The target is an insect (Neoptera) protein containing the C-terminal domain of an AMP-binding enzyme. The binder is a 119-residue nanobody, numbered sequentially along its chain, as is the target.

Target sequence: MGTPDAERFTARAPNAEFIQGYGLTETAPVVLMGALGSRNYASVGSPCPRTQAKIVDLNDPTNTALGPNMSGELLVRGPQVMKGYHNNQKATEEMIIEGGWLRTGDIAHYDDNLQFYITDRLKELIKVKGFQVPPAELEELLRSHESVVDAAVVGMPHPVAGEVPRAFVVTKPSARVTEDDLKAFIAEKVAVYKRLDGGVTFLDSIPKNASGKILRRQLKLEYCS

Starting binder: QVKLQESGGGLVQPGESLTLSCAVSVRLSSNFVMGWYRQAPGKQREMVASINYGGGSNYLDSVKGRFTVSRDNTKNTVKLQMNSLKPEDTAIYYCNADTYPGGGYYDYWGQGTQVTVSS

This is the structural model for those sequences.
């Protein structure tokens, strides 16, 4: 099985200003790197020598490291990371937290083989009563449903919560799954603020750019205004 | 049916403190995100603080460092400690529960308690 998100990570990677800065500046060293000859194009690899990486829960102030296959904010630490931000000290100081960890601004997880996958940007997170919800977490759960072929999730404005998650789902041709079925499926698997309180809209296809990245702003403008 | 009852509002001078309390008629389980909202005259209601089951919390920027939300899941209460109060904090304060009991979504509100900070 391939990695259905390979094109999304590649689309993030071609933003050269940010990806050459996986230390996020021109002078920052690469902090995660794939193995030479690897065909796992969905992954950004593993930490480089003397570099540490961890994934932390967005809504847990202790910054305790999450285990494999759990999504959260990617933090990195290492001597090269600190020196690599020398020419942009103001931005670096704003992104360094307790323990010397650099907040990358990206949402990621790693698999049992310590391969890292970048799935969202902090700026794309849904904010439900201030709690941050990654769209990719909900999209992955929806795709695990036997009737679902593809899914996208965006934040829909809500007068009380600020935003609530809204899903767009492509089903198999013979599927009989309803909006309420999918809302219940998600509600049983996530914290209460991650529920699909913005509803589920069924589509023939999810709008994506040429690199396979979901066009979430287009979905928001068309369905959530 | 979930019922929420706020208490602790009143009239205070700038710089003083108040503690608001919200009694909840049912057990505060992991299905609850609790919050405090406020509405000043002529303004839209805004979230002041939110708190999840594990104690993770969020605050309106203008109250960070002055207000603290807490929840006691055994006493079924949520509190808002408001320190260094300013005239801009004058509003009706509402307790809110966002919950998913038995597979349904429910958003419950208290009747509110007035907080007035005079000069």
């Amino acid at each position: 099985m391939g990695t259905p998100d390979a094109e999304r990570f590649t689309a993030r990677a071609p933003n050269a200003e940010f990806i050459q800065g996986y230390g996020l500046t021109e002078t920052a060293p690469v902090v995660l790197m794939g193995a030479l000859g690897s065909r796992n194009y969905a992954s950004v690899g593993s930490p480089c020598p003397r570099t540490q990486a961890k994934i932390v829960d967005l809504n847990d102030p202790t910054n305790t490291a999450l285990g494999p296959n759990m999504s959260g904010e990617l933090l990195v630490r290492g001597p090269q990371v600190m020196k690599g931000y020398h020419n942009n000290q103001k931005a670096t100081e704003e992104m360094i937290i307790e323990g010397g960890w650099l907040r990358t601004g990206d949402i990621a997880h790693y698999d049992d083989n310590l391969q890292f996958y970048i799935t969202d940007r902090l700026k794309e997170l849904i904010k439900v009563k201030g709690f941050q919800v990654p769209p990719a977490e909900l999209e992955e759960l929806l795709r695990s449903h036997e009737s679902v072929v593809d899914a996208a999730v965006v934040g829909m404005p809500h007068p009380v919560a600020g935003e609530v998650p809204r899903a767009f789902v492509v089903t198999k041709p013979s599927a009989r799954v309803t909006e309420d079925d999918l809302k219940a499926f998600i509600a049983e698997k996530v914290a209460v603020y991650k529920r699909l309180d913005g509803g589920v809209t069924f589509l023939d296809s999810i709008p994506k750019n040429a690199s396979g990245k979901i066009l979430r702003r287009q979905l928001k403008l068309e369905y959530c205004s | 049916q979930v019922k929420l009852q706020e208490s602790g509002g009143g009239l205070v001078q700038p710089g003083e403190s108040l503690t608001l309390s919200c009694a909840v008629s049912v057990r505060l389980s992991s299905n609850f995100v609790m919050g405090w909202y406020r509405q000043a005259p002529g303004k839209q209601r805004e979230m002041v603080a939110s708190i999840n089951y594990g104690g993770g919390s969020n605050y309106l920027d203008s109250v960070k460092g002055r207000f603290t939300v807490s929840r006691d899941n055994t006493k079924n209460t949520v509190k808002l400690q408001m320190n260094s109060l300013k005239p801009e904090d004058t509003a009706i304060y509402y307790c809110n529960a966002d919950t998913y009991p038995g597979g349904g979504y429910y958003d419950y509100w208290g009747q509110g308690t007035q907080v007035t900070v005079s000069s």

The target's site combines loop residues, including K129, G130, V160, R195 and D197, with F131 on a strand and A187, V192 and Y193 in helices. All structures and effects on binding here are computational judgments from a model, not measurements. Each step mutates the working design, the best so far, which is initially the starting binder.

## Step 1: position 107

How would binding shift if the binder took on D to R at position 107?

Prediction: It would likely weaken, so the starting binder stays.

In CDR3, D107 only grazes target K129 and V160. With R, the model finds no reliable pose. A long, positive side chain near K129 may be repelled.

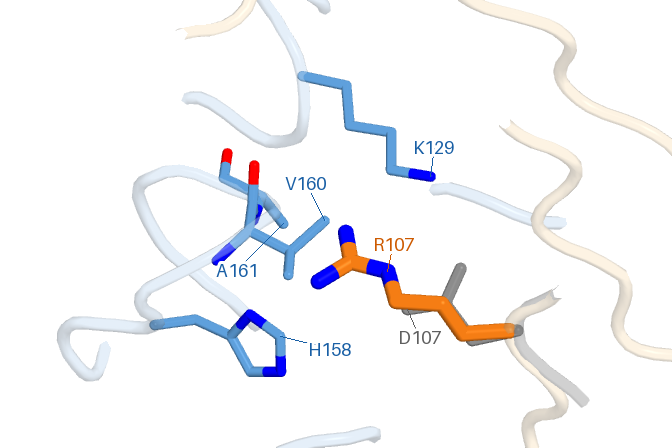
D to R at position 107, overlaid on the earlier pose near target K129 and V160, with the old side chain gray, the new one orange and target residues blue. Dashes in these pictures mark polar contacts in a single prediction; the text counts only contacts that most of the models share.

## Step 2: position 98

True or false: D to N at position 98 would boost the binder's predicted affinity.

Prediction: False; affinity goes down, and the mutation is dropped.

D98, in CDR3, forms salt bridges with target K129 and R195, though it also lies near the negative D197. N has a similar shape but no charge, and its placement is uncertain. The bridges apparently outweigh the repulsion.

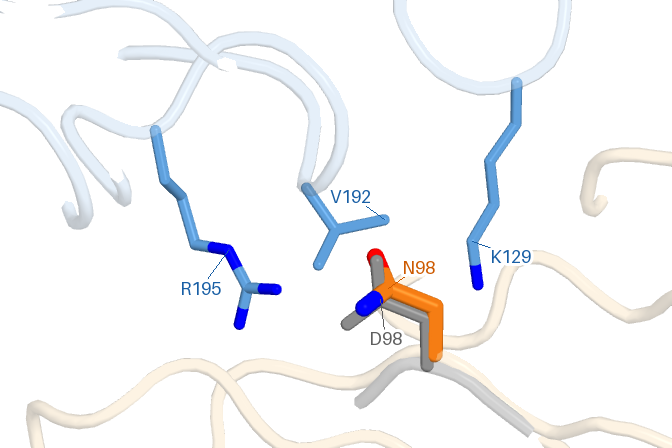
D to N at position 98, overlaid on the earlier pose near target K129 and R195.

## Step 3: position 52

Can the variant with N to L at position 52 out-bind the working design?

Prediction: Yes, it can, and it becomes the working design.

In CDR2, N52 rests against target F131, while L reaches both F131 and Y193. A nonpolar side chain plausibly suits these rings better than an amide. Binder N58 also gains a hydrogen bond to the target's G130 backbone, though binder V33 loses its packing.

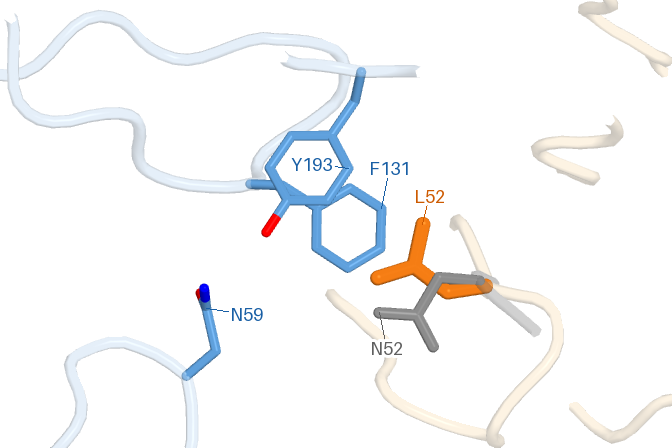
N to L at position 52, with target F131 and Y193.

## Step 4: position 107

Would you expect D to Y at position 107 to loosen the binder's hold?

Prediction: Yes, it loosens greatly, so D stays.

D's light touch on target K129 and V160 gives way to an uncertain pose. Like R, Y adds bulk and removes the negative charge, and either change could be responsible.

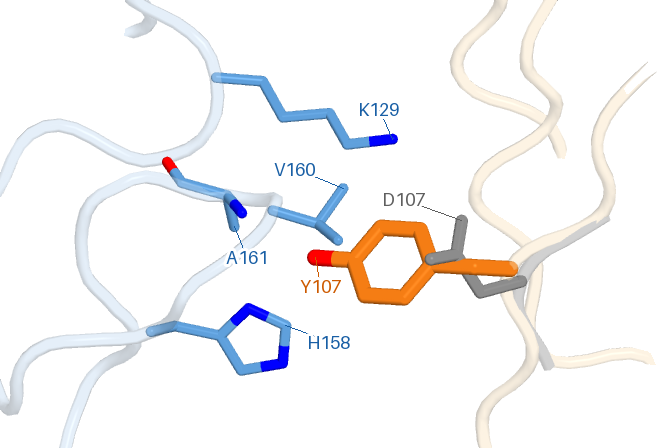
D to Y at position 107, overlaid on the earlier pose near target K129 and V160.

## Step 5: position 56

Is the variant with G to N at position 56 worse at binding than the working design?

Prediction: No, it's better, and N is carried forward.

G56, in CDR2, hardly reaches target F131. N hydrogen-bonds to the backbone of target N59, probably anchoring this edge of the interface. Binder D98 and T99 also engage target R195, through a salt bridge and a backbone hydrogen bond respectively.

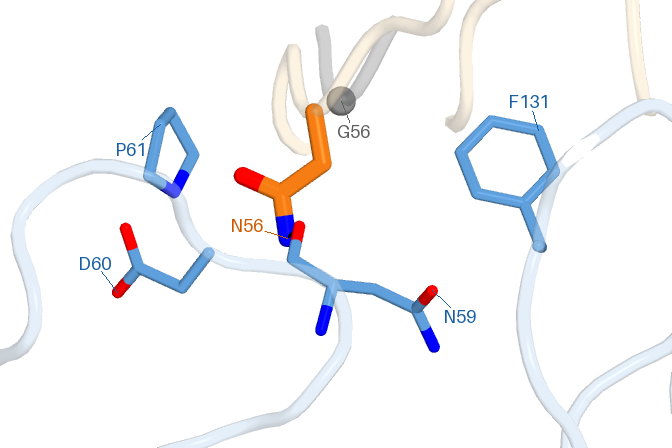
G to N at position 56, with target N59, D60 and F131.

## Step 6: position 52

Does L to F at position 52 make the binder stick better?

Prediction: No, it makes binding much worse, and L is retained.

L52 lies against target F131 and Y193, whereas F yields no dependable pose. Both are hydrophobic, so the rigid ring may simply be too large.

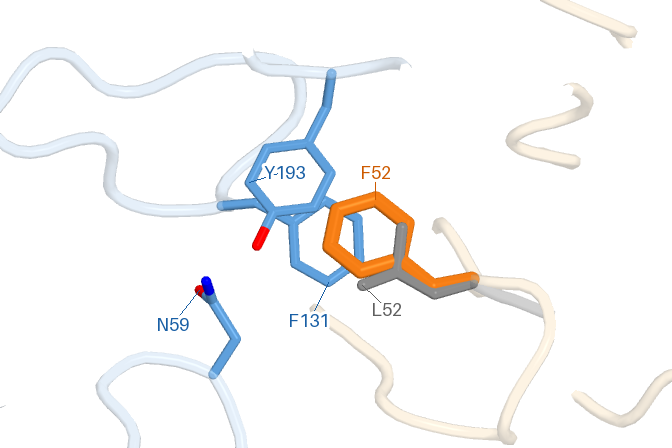
L to F at position 52, overlaid on the earlier pose near target F131 and Y193.

## Step 7: positions 50 and 58

How would binding shift with S to Y at position 50 and N to D at position 58?

Prediction: It would likely weaken sharply, so neither is kept.

These CDR2 residues both touch target F131 and hydrogen-bond to the target backbone, S50 at K129 and N58 at G130. The variant cannot be placed confidently. Y may crowd the site, and D lacks N's donor group, but their effects cannot be separated.

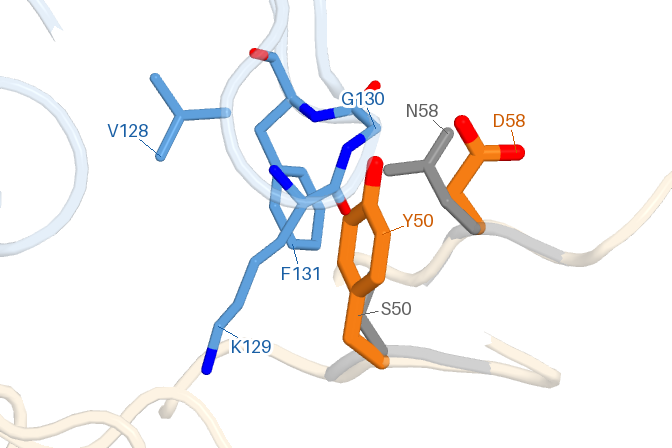
S to Y at position 50 and N to D at position 58, overlaid on the earlier pose near target K129, G130 and F131.

## Step 8: position 99

True or false: T to L at position 99 would raise predicted affinity.

Prediction: False; affinity falls, and T remains.

In CDR3, T99's backbone hydrogen-bonds to target R195, while L makes no lasting contact. Binder Y100 takes over that bond, but binder D98 loses its bridge to R195, suggesting an unhelpful shift in the loop.

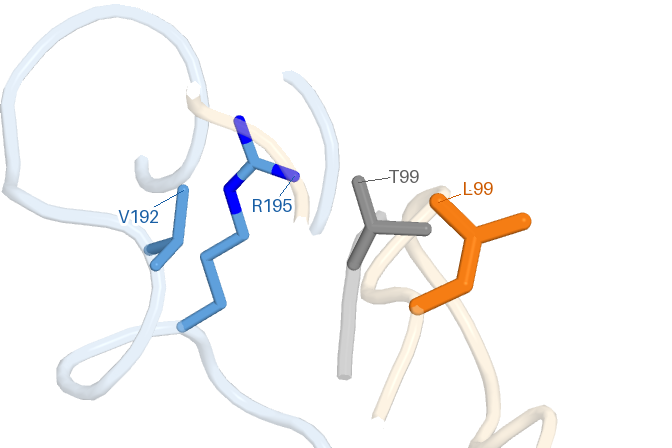
T to L at position 99, with target V192 and R195.

## Step 9: position 33

Can V to I at position 33 give tighter binding than the working design?

Prediction: Yes, it can, and I joins the working design.

V33, in CDR1, now touches only target V192. I reaches K129 and Y193 too. Its extra carbon seems to fill spare room, outweighing the loss of binder T99's hydrogen bond to target R195.

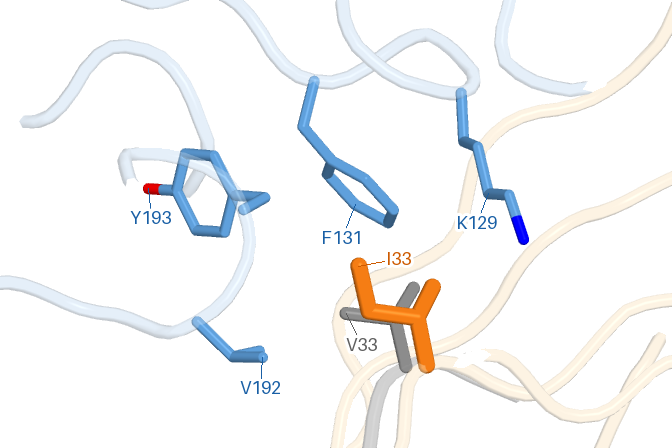
V to I at position 33, with target K129, V192 and Y193.

## Step 10: position 33

Would you expect I to F at position 33 to loosen the hold?

Prediction: Yes, it loosens considerably, so I stays.

F keeps I's partners and adds target F131. However, binder S50 stops packing against F131, and binder D98 against target K129. The ring may win its contact by displacing its neighbours.

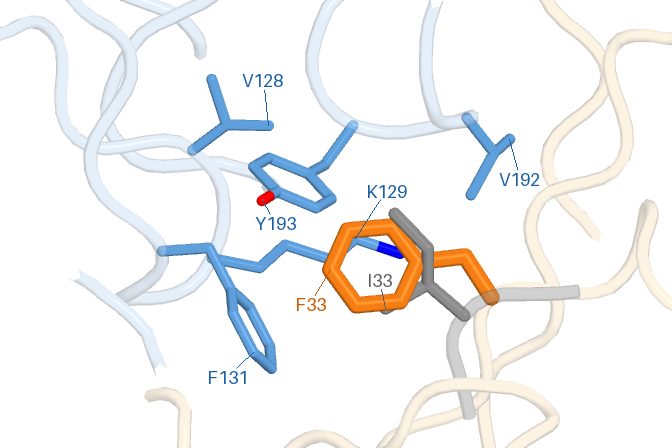
I to F at position 33, with target K129, F131, V192 and Y193.

## Step 11: position 98

Is the variant with D to E at position 98 a worse binder than the working design?

Prediction: Yes, far worse, and it is set aside.

D98 lies against target K129 and forms a salt bridge with it. E keeps the charge yet has no convincing pose. Together with step 2, this suggests that both charge and length matter.

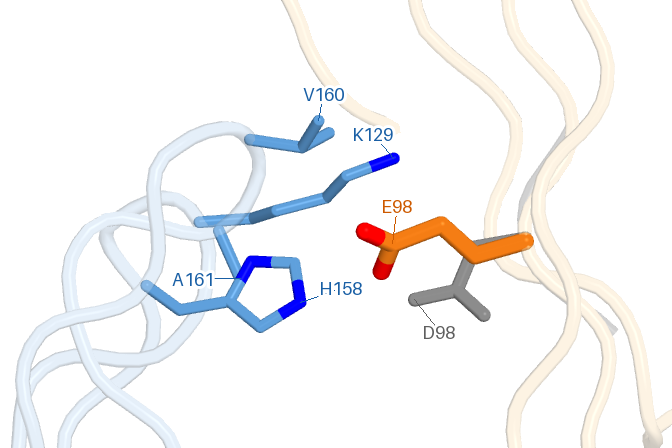
D to E at position 98, with target K129, H158 and V160.

## Step 12: position 52

Does L to V at position 52 help the binder stick?

Prediction: No, it makes binding worse, so L stays.

V still touches target F131 and Y193, but binder S50 loses its packing on F131, and binder N58 its hydrogen bond to target G130. With V apparently too short and F too bulky, L seems the best fit.

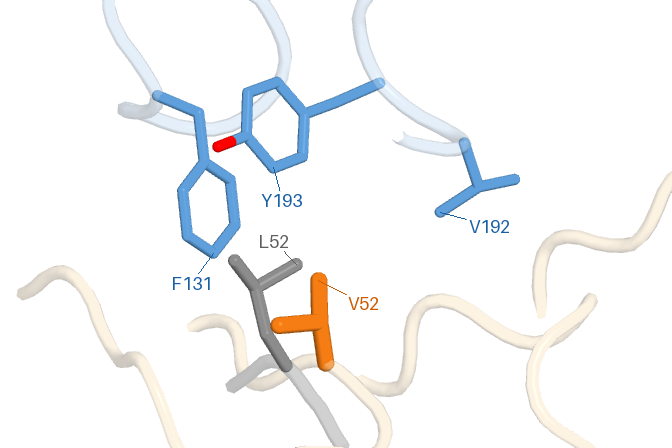
L to V at position 52, with target F131 and Y193.

## Step 13: position 57

How would binding respond to S to Y at position 57?

Prediction: It would probably weaken a great deal, and S is kept.

S57, in CDR2, merely brushes target F131, and Y leaves the pose unresolved. So slight a contact does not explain the drop.

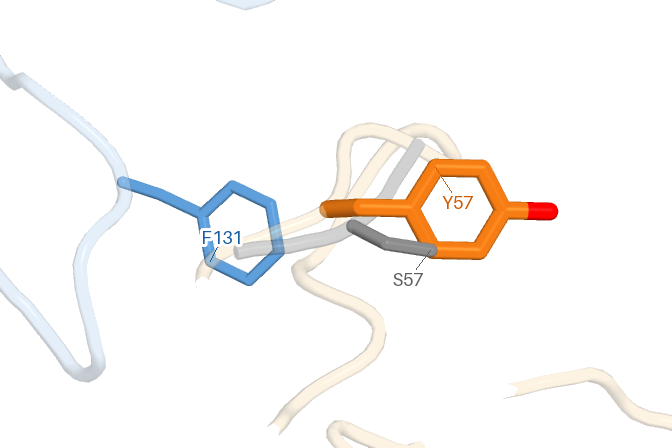
S to Y at position 57, overlaid on the earlier pose near target F131.

## Step 14: position 50

True or false: S to M at position 50 would boost predicted affinity.

Prediction: False; affinity drops steeply, and the working design is unchanged.

S50 bonds to the backbone of target K129 while touching F131. M, longer and without a hydroxyl, gives no trustworthy pose. This position probably needs a small, polar side chain, consistent with step 7.

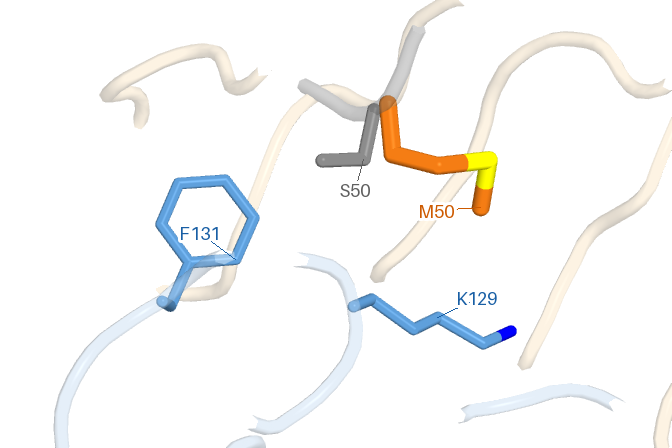
S to M at position 50, overlaid on the earlier pose near target K129 and F131.

## Step 15: positions 96 and 107

Can a variant with N to Y at position 96 and D to Q at position 107 out-bind the working design?

Prediction: No, it falls far short, and both are discarded.

In CDR3, N96 hydrogen-bonds to target K129, while D107 now forms a salt bridge with K129 and rests against V160. The variant's pose is uncertain. Disturbing two partners of one lysine is a plausible cause, though neither mutation is tested alone.

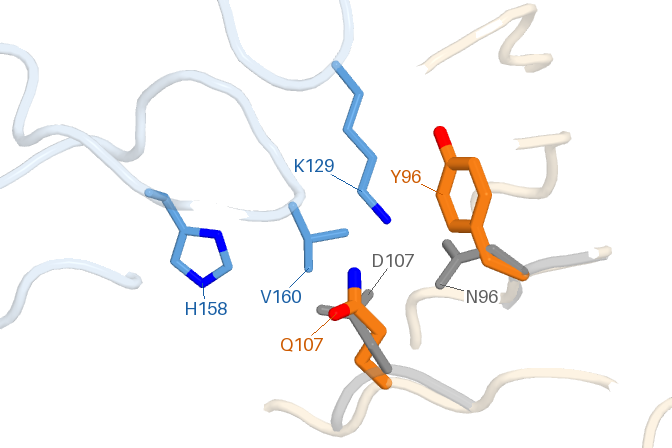
N to Y at position 96 and D to Q at position 107, overlaid on the earlier pose near target K129 and V160.

## Step 16: positions 105 and 106

Would you expect Y to S at position 105 and Y to H at position 106 to loosen the hold?

Prediction: No, they tighten it, and both are kept.

In CDR3, Y105 packs against target D197, whereas S only skims R195 and D197. Position 106 makes no persistent contact before or after. These contacts do not explain the gain, and neither mutation can take sole credit.

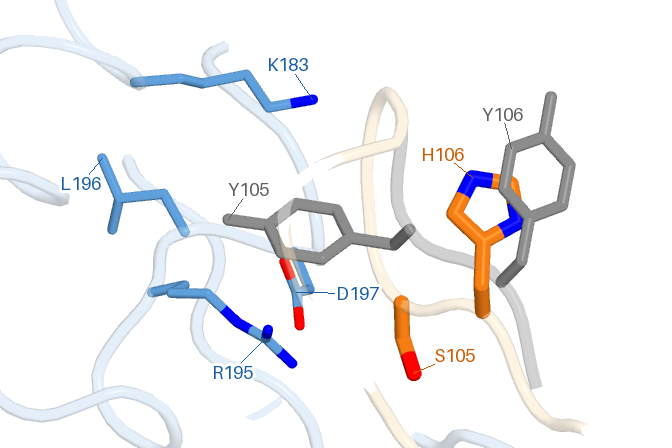
Y to S at position 105 and Y to H at position 106, with target R195 and D197.

## What this target wants

The best design overall carries I33, L52, N56, S105 and H106. It is predicted to bind far better than the starting binder, with moderate confidence in its modelled interface.

Final binder: QVKLQESGGGLVQPGESLTLSCAVSVRLSSNFIMGWYRQAPGKQREMVASILYGGNSNYLDSVKGRFTVSRDNTKNTVKLQMNSLKPEDTAIYYCNADTYPGGGSHDYWGQGTQVTVSS

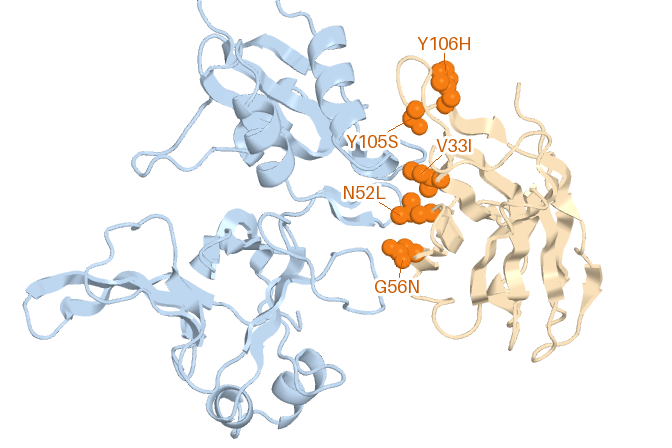
The final complex, with the target pale blue, the binder pale orange and side chains that differ from the start as orange spheres.

The predictions favor medium-sized aliphatic side chains on the target's F131, V192 and Y193 patch: I at binder position 33 and L at 52. They favor surrounding target K129 with short acids at 98 and 107, alongside N96, with D98 also reaching target R195. Small polar residues suit the exposed target backbone, where binder S50, N56 and N58 bond to K129, N59 and G130 respectively.

Binder Y37 and W109 cover target V160, binder M47 touches K129, and binder Y100 meets A187 and R195, although no step tests these positions.

The predictions discourage aromatic rings at 33, 52, 57 and 107, bulk at 50, shortening L52, L at 99, and neutralizing or lengthening D98. On this surface, a close fit appears to matter more than a large side chain.